# A minibinder against an arginine cluster and its neighbouring helix

An arginine on a loop is the most distinctive residue of this site on a bacterial DUF5615 domain-containing protein. Together with arginines from the adjoining strands, it forms a positive cluster beside a short, largely hydrophobic helix. All structures and binding effects described here were predicted by computation, and none is an experimental result.

Target sequence: MKLLVDMNLSPRWVDVLADAGIEAAHWSAVGAFNAQDSEIMAYASASNCVGLTHDLDFGAILAATHGEKPSVVQIRAEDVSPDAIGKQIVIALRQMASELEEGALLTVDPNRTRLRLLPLQLRG

Starting minibinder, 64 residues: SSLDIIREFLRNGDSEGIFFFVMEFKRNGRKRELFDLLDELSDEEEIKFDILYYEYREKWEKQQ

Predicted starting complex, target first:
Amino acid sequence: MKLLVDMNLSPRWVDVLADAGIEAAHWSAVGAFNAQDSEIMAYASASNCVGLTHDLDFGAILAATHGEKPSVVQIRAEDVSPDAIGKQIVIALRQMASELEEGALLTVDPNRTRLRLLPLQLRG
Amino acid sequence: SSLDIIREFLRNGDSEGIFFFVMEFKRNGRKRELFDLLDELSDEEEIKFDILYYEYREKWEKQQ
């Protein structure tokens, strides 16, 4: 499992994840700083990365495109620094590794973790 | 309430309403409050929210 860290999160996430034995790259080392979310998502899918973000846009793309990949971890917290939420993120990644490898949207805040399997489905 | 407003937009399929609702929160630094509102939605409601948001965002970006 390899993470792709979005531009709106600190590059320090790469080091914190590496210390926990999780491979990661920050988008700033991969592509243009002004890349559209769809470009970052396409790269994550092609590279079998899990996207790590603090924005709703990756989840919205998955919902609207009926996407099966990439998996996304969305942080819903006031403080998104590794110092504040890093241990919780690492625990969640380890617990949900199989689901994230197959395709999932994982929402993490300080109080709970919510998993939704991809593709996101409306039930009429 | 803000939740009632979201649910009215969802009922009506109002992608423009959803988009500018999101932009209001983002422009004013209230992203945490927006996430708190979304956490109160059912999974089905949140998927509809995300679809409508994306739909209008695509139109908006093409007009820039």

In the starting model, binder Asp39 and Glu46 paired with that loop arginine, target Arg76. The binder's fourth helix lay along the target's short helix and reached its C-terminal tail. Each design was made from the running best, initially this starting sequence, and compared with it.

## The arginine cluster, the short helix and the tail

The first design combined V22I, K31H, E46R and Y54K and scored far below the running best. Binder Glu46 had formed salt bridges with target Arg76, Arg114 and Arg116, while Tyr54 covered target Ala60, Ile61 and Ala64. Binder Lys31 had hydrogen-bonded to the backbone of target His54, and Val22 grazed target Leu56. The mutant could not be placed reliably. An arginine facing other arginines is an obvious suspect, although the mutations were not separated.

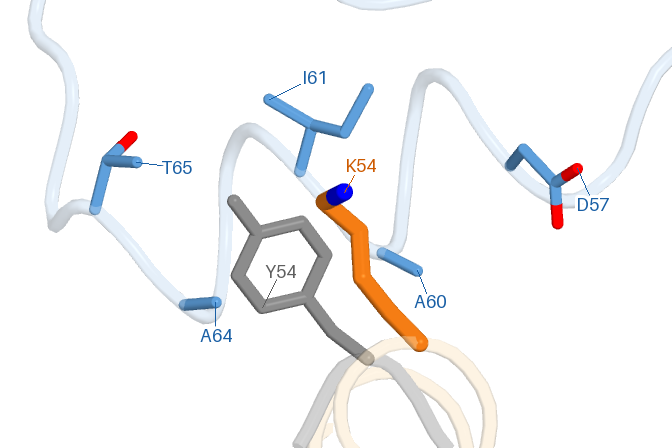
Y54K near target Ala60, Ile61 and Ala64, with the old side chain gray, the new one orange and target residues blue. Here and below, any dashes link polar atoms that lie close in one sampled model; some don't hold up in repeat predictions, and the text doesn't count them.

I47A, on its own, was expected to be a much weaker binder. Binder Ile47 had nestled against Leu120, Gln121 and Leu122 in the target's tail, and with alanine no dependable binding mode emerged. A methyl group is probably too short to bury the hydrophobic surface of those leucines.

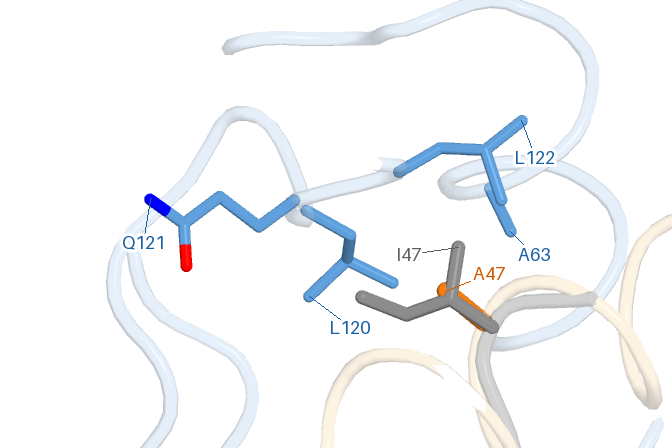
I47A beside target Ala63, Leu120, Gln121 and Leu122.

L34I with Y54S underperformed in silico by a wide margin. Binder Leu34 had only brushed target Leu56, whereas Tyr54 lay across the short helix. Serine would offer little surface to target Ala60, Ile61 and Ala64, but the new complex was uncertain, and either mutation could have been responsible.

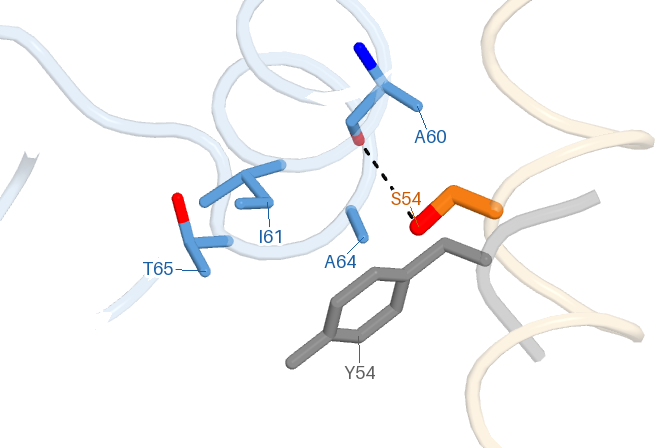
Y54S facing target Ala60, Ile61, Ala64 and Thr65.

The design carrying R32D and D39Y scored below the running best. Binder Arg32 had rested on target Glu78, and Asp39 had bridged target Arg76 and Arg112, despite the like charge of target Asp109 nearby. The new contacts could not be established. By inference, tyrosine gave up the salt bridges, while aspartate at position 32 brought an unwelcome negative charge toward Glu78.

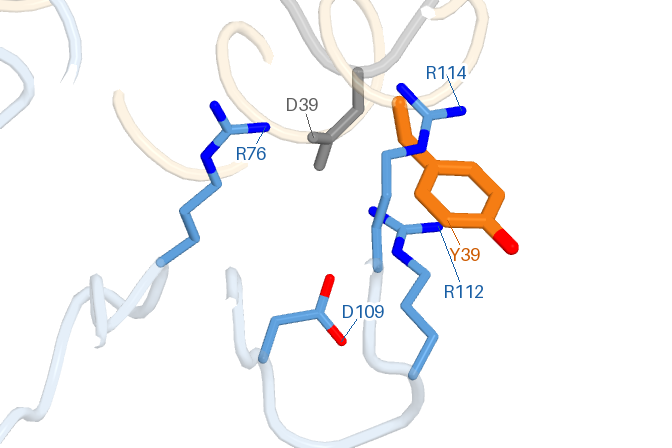
D39Y among target Arg76, Asp109, Arg112 and Arg114.

## The surface around target Leu56

L34Q was expected to be a weaker binder than the running best. Binder Leu34, on the third helix, had made only glancing contact with target Leu56, and the glutamine variant had no well-defined position on the target. So slight a contact hardly explains the loss. The leucine may instead help to hold the binder's own helices together.

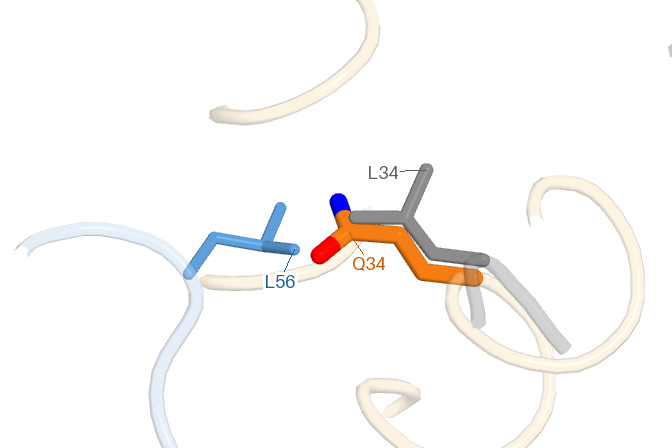
L34Q near target Leu56.

Together, K26R, L34V, F35L and E46D scored far below the running best. Binder Lys26 had paired with target Asp55 and Asp57, Phe35 had sat against target Asp55, Leu56 and Arg76, and Glu46 had reached into the arginine cluster. Leu34 was marginal to the interface. Every mutation preserved charge or hydrophobicity, yet no convincing complex resulted. Shape and reach may have mattered, since leucine lacks the flat ring and aspartate is a methylene shorter than glutamate.

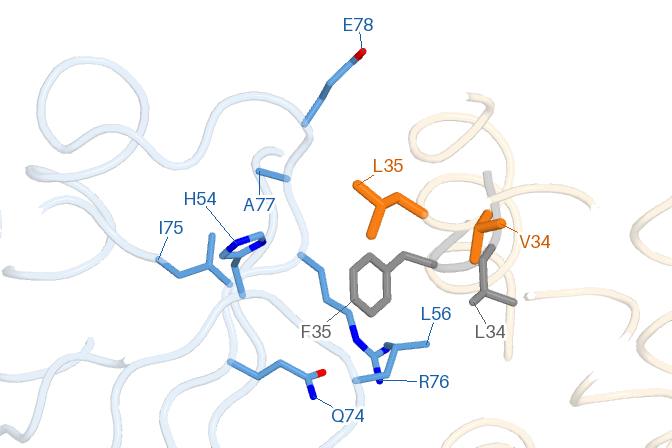
F35L and L34V with target His54, Leu56, Gln74 and Arg76.

A design with F35I, L38E, I47V and R57K greatly underperformed in silico. It removed the ring of binder Phe35 from target Leu56 and Arg76, and shortened Ile47 against the tail. It also put a charge in place of Leu38, which had skimmed those same Leu56 and Arg76 side chains, and altered the binder's partner for target Asp37 and Asp57. Lost packing is a plausible cause, but without a trustworthy model of the complex no mutation could be singled out.

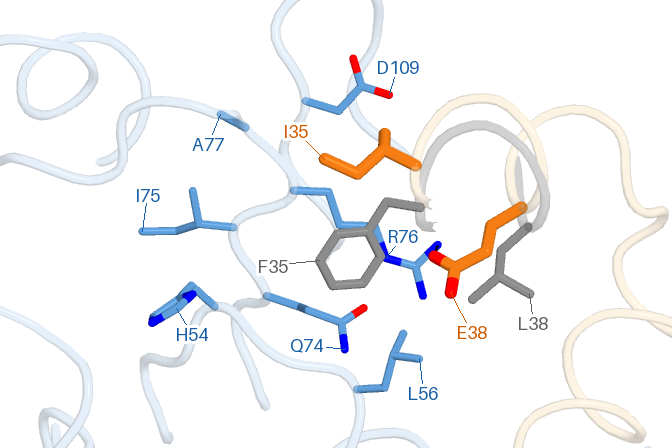
F35I and L38E near target Leu56, Gln74, Arg76 and Asp109.

L34F plus F35V was expected to be a far weaker binder. In effect, the binder's aromatic ring moved from position 35, where it met target Asp55, Leu56 and Arg76, to a position that scarcely reached Leu56. The resulting arrangement was unresolved. Consecutive helical residues point about a hundred degrees apart, so one ring was unlikely to stand in for the other.

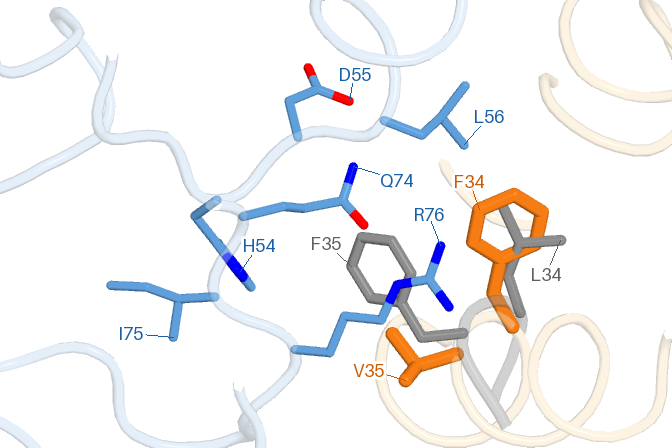
F35V and L34F, laid onto the earlier design's pose, near target Asp55, Leu56 and Arg76.

V22I, now tried alone, scored below the running best. Binder Val22, on the second helix, had only grazed target Leu56, and the isoleucine's contacts could not be assigned. The interface offered no clear explanation, though an extra methylene might crowd a tightly packed spot. The loss was smaller than in the first design, suggesting that the other mutations there had added to the cost.

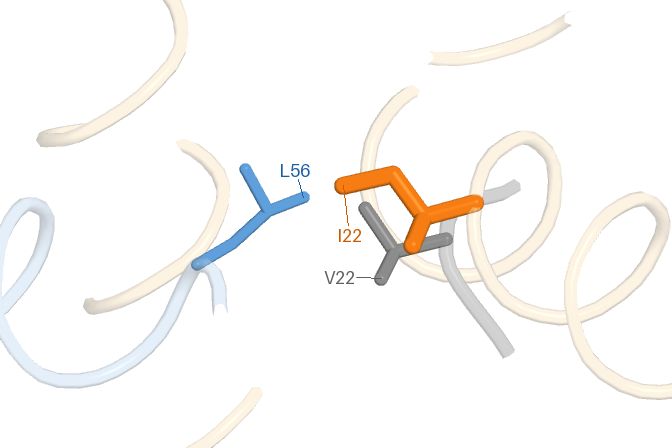
V22I beside target Leu56.

Y53M underperformed heavily in silico. Binder Tyr53 had laid its ring on target Leu56 and Ala60 while hydrogen-bonding to target Asp57. The methionine variant found no settled placement. Methionine is hydrophobic but has neither a rigid ring nor a hydroxyl, and both probably suit this boundary between nonpolar and acidic surface.

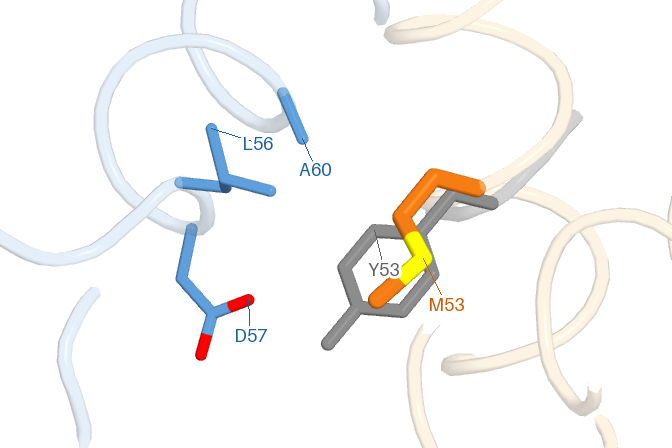
Y53M against target Leu56, Asp57 and Ala60.

With R32K and F35I, the design scored far below the running best. Lysine kept the positive charge that binder Arg32 had presented to target Glu78, so suspicion falls more on the loss of Phe35 from target Leu56 and Arg76. A beta-branched isoleucine is a poor mimic of a flat ring. Still, the complex was poorly defined, and neither mutation was tested alone.

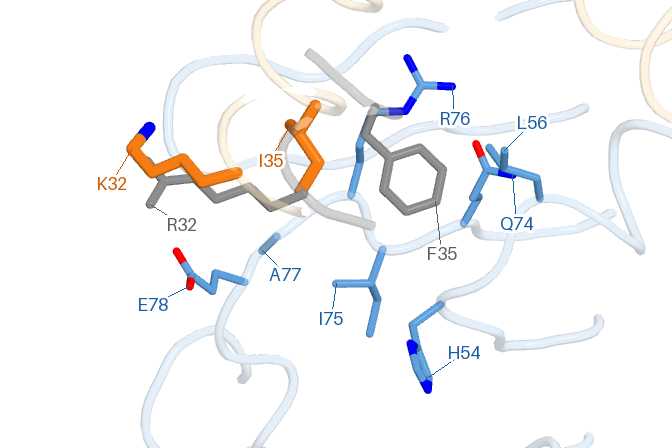
F35I and R32K with target Leu56, Arg76, Ala77 and Glu78.

## The tail, the acidic rim and the helix face

L34R with I47E was expected to be a much weaker binder. Both mutations charged a hydrophobic binder position: Leu34 at the fringe of target Leu56, and Ile47 against target Leu120, Gln121 and Leu122. No reliable new contacts could be read. Burying a carboxylate against leucines is generally costly, and the arginine may also have disturbed the binder's fold.

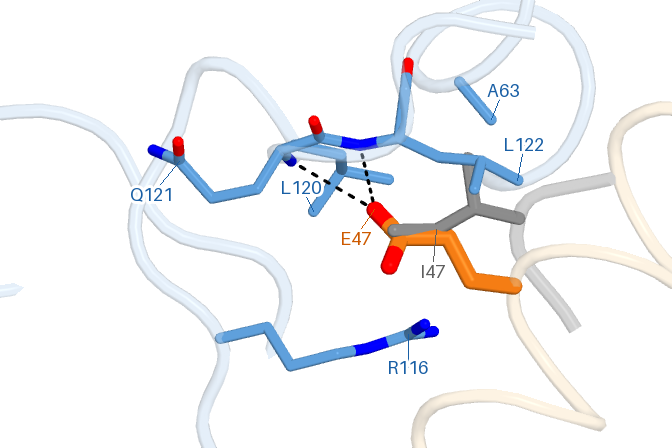
I47E near target Arg116, Leu120, Gln121 and Leu122.

The single mutation R57I scored far below the running best, which was still the starting design. Binder Arg57 had formed salt bridges with target Asp37 and Asp57, and the isoleucine variant could not be positioned with any certainty. This acidic rim appears to favor a long, positively charged partner.

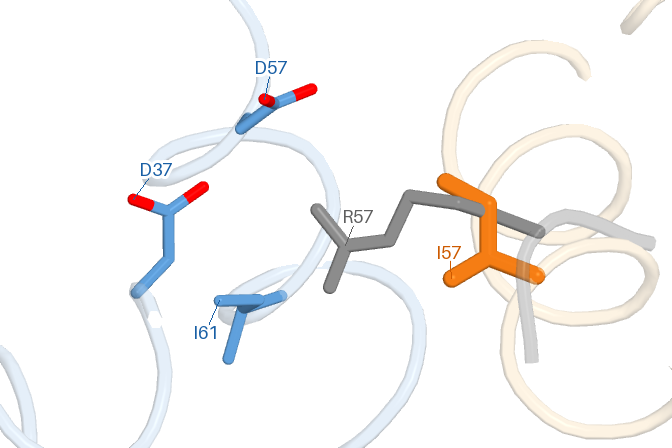
R57I, laid onto the earlier design's pose, near target Asp37, Asp57 and Ile61.

D50L outperformed the running best in silico and was carried forward. Binder Asp50 had touched target Ala60, whereas leucine spread across Leu56, Ala60 and Ala63. This face of the helix offers a carboxylate no charged partner, so a nonpolar side chain probably buried it more favorably. Elsewhere, binder Lys31 came to rest on target Asp55 and binder Asp43 gained a salt bridge to target Arg116, while binder Lys26 lost its bridge to target Asp57.

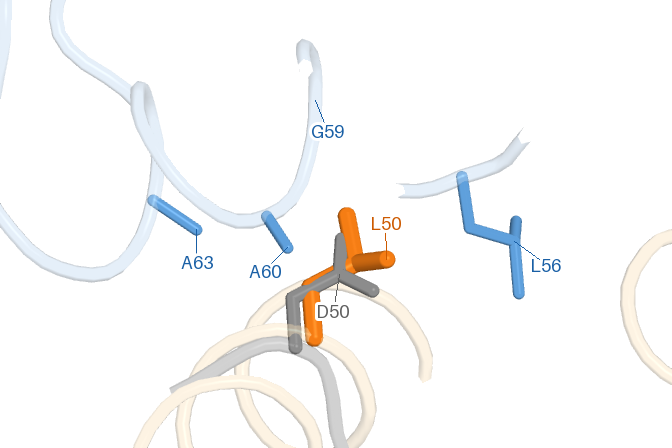
D50L facing target Leu56, Gly59, Ala60 and Ala63.

E44D was expected to be a stronger binder, and it joined D50L in the running best. Binder Glu44 had leaned on target Arg123. Aspartate contacted Leu122 as well and hydrogen-bonded to the backbone of Arg123 and Gly124. With the charge unchanged, the shorter side chain presumably held its carboxylate at a better distance from the tail's main chain. The gain came despite binder Lys31 losing its hydrogen bond to target His54.

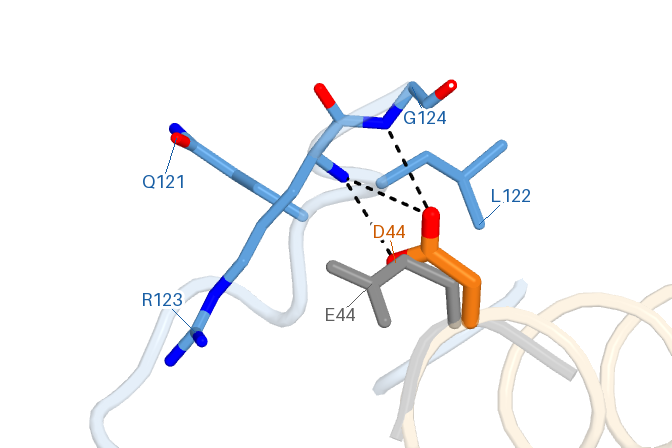
E44D alongside target Gln121, Leu122, Arg123 and Gly124.

## The Arg76 loop and the contacts of the fourth helix

F35Y with Y54E scored above the running best, and both mutations were kept. Binder Tyr35 preserved the ring's contact with target Leu56 and Arg76 and added hydrogen bonds to Gln74 and the backbone of His54. Binder Glu54 lay on target Ala60, Ile61 and Ala64 as tyrosine had, so a ring was not essential there. Binder Lys31 also gained a salt bridge with target Asp55. The new hydroxyl is an attractive explanation, but its contribution was not isolated.

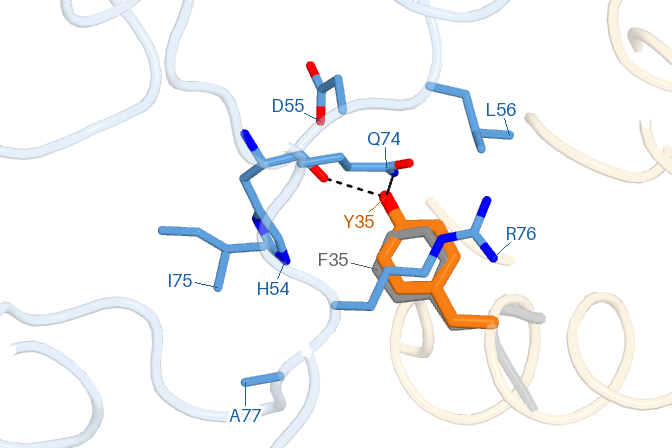
F35Y among target His54, Leu56, Gln74 and Arg76.

The combination of L10I, R32M, L37M and R57K outperformed the running best in silico and replaced it. Binder Arg32 had by then been hydrogen-bonding to the backbone of target Arg76 and touching Glu78 and Asp109; methionine instead lay along Arg76, Ala77 and Glu78. Binder Arg57 had retained only faint contact with the acidic rim, and lysine restored the salt bridges to target Asp37 and Asp57. Binder positions 10 and 37 made no lasting target contact before or after. Loop packing and renewed charge pairing may both have helped, though effects within the binder cannot be excluded.

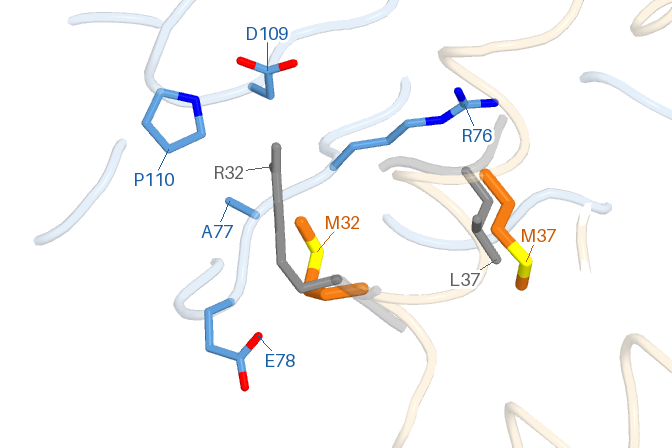
R32M and L37M, shown with target Arg76, Ala77, Glu78 and Asp109.

I47L scored about level with the running best and was not adopted. Binder Leu47 kept the isoleucine's contacts with target Leu120, Gln121 and Leu122 and also reached Ala63, without evident benefit. The tail seems more sensitive to hydrophobic bulk than to where the side chain branches.

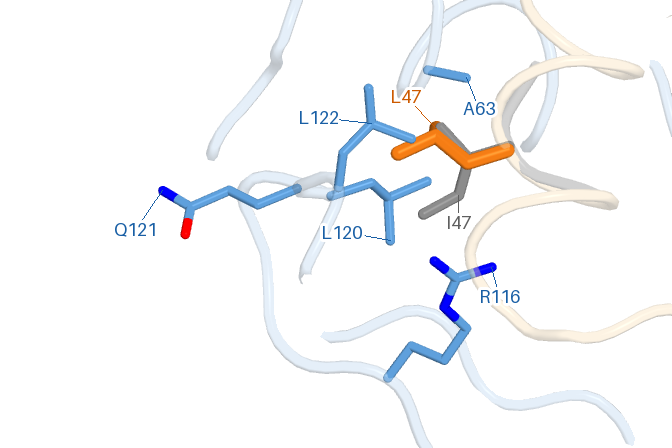
I47L beside target Ala63, Leu120, Gln121 and Leu122.

## The interface as a whole

The best design overall carried L10I, R32M, F35Y, L37M, E44D, D50L, Y54E and R57K. It was expected to be a far stronger binder than the starting design, and its interface was modelled with confidence.

Final sequence: SSLDIIREFIRNGDSEGIFFFVMEFKRNGRKMELYDMLDELSDDEEIKFLILYEEYKEKWEKQQ

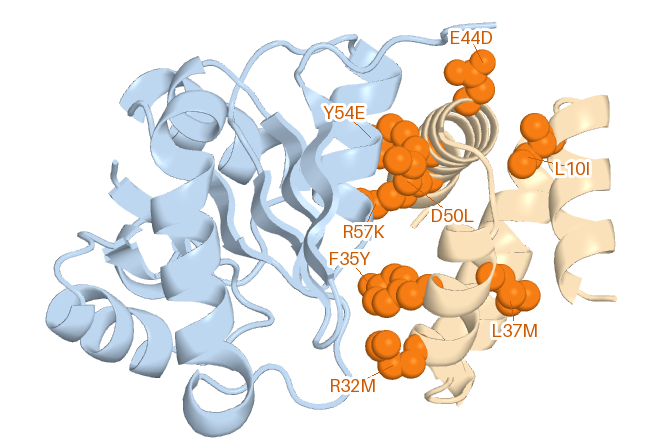
The whole final complex, with the target pale blue, the binder pale orange and side chains that differ from the start as orange spheres.

The predictions favored a hydrophobic centre on the binder's fourth helix: leucine at 50 over target Leu56, Ala60 and Ala63, isoleucine or leucine at 47 against the tail, and tyrosine at 53 to pack on the helix and hydrogen-bond to target Asp57. On either side, they favored a short aspartate at 44 for the tail's backbone and a positive residue at 57 for target Asp37 and Asp57. Single mutations supported each of these preferences.

Less direct evidence, from contacts and combined mutations, favored an aromatic ring at binder position 35, where tyrosine could also reach target Gln74 and His54. It pointed as well to Asp39 and Glu46 opposite the arginine cluster, Lys26 opposite target Asp55, and methionine at 32 along the Arg76 loop.

The predictions argued against trimming binder position 47 to alanine, exchanging Tyr53 for methionine, removing the charge at 57, or disturbing Val22 and Leu34, however peripheral they looked. Designs with an aliphatic residue at 35, a charge at 47 or a positive residue facing the target's arginines also fared poorly, though always in the company of other mutations.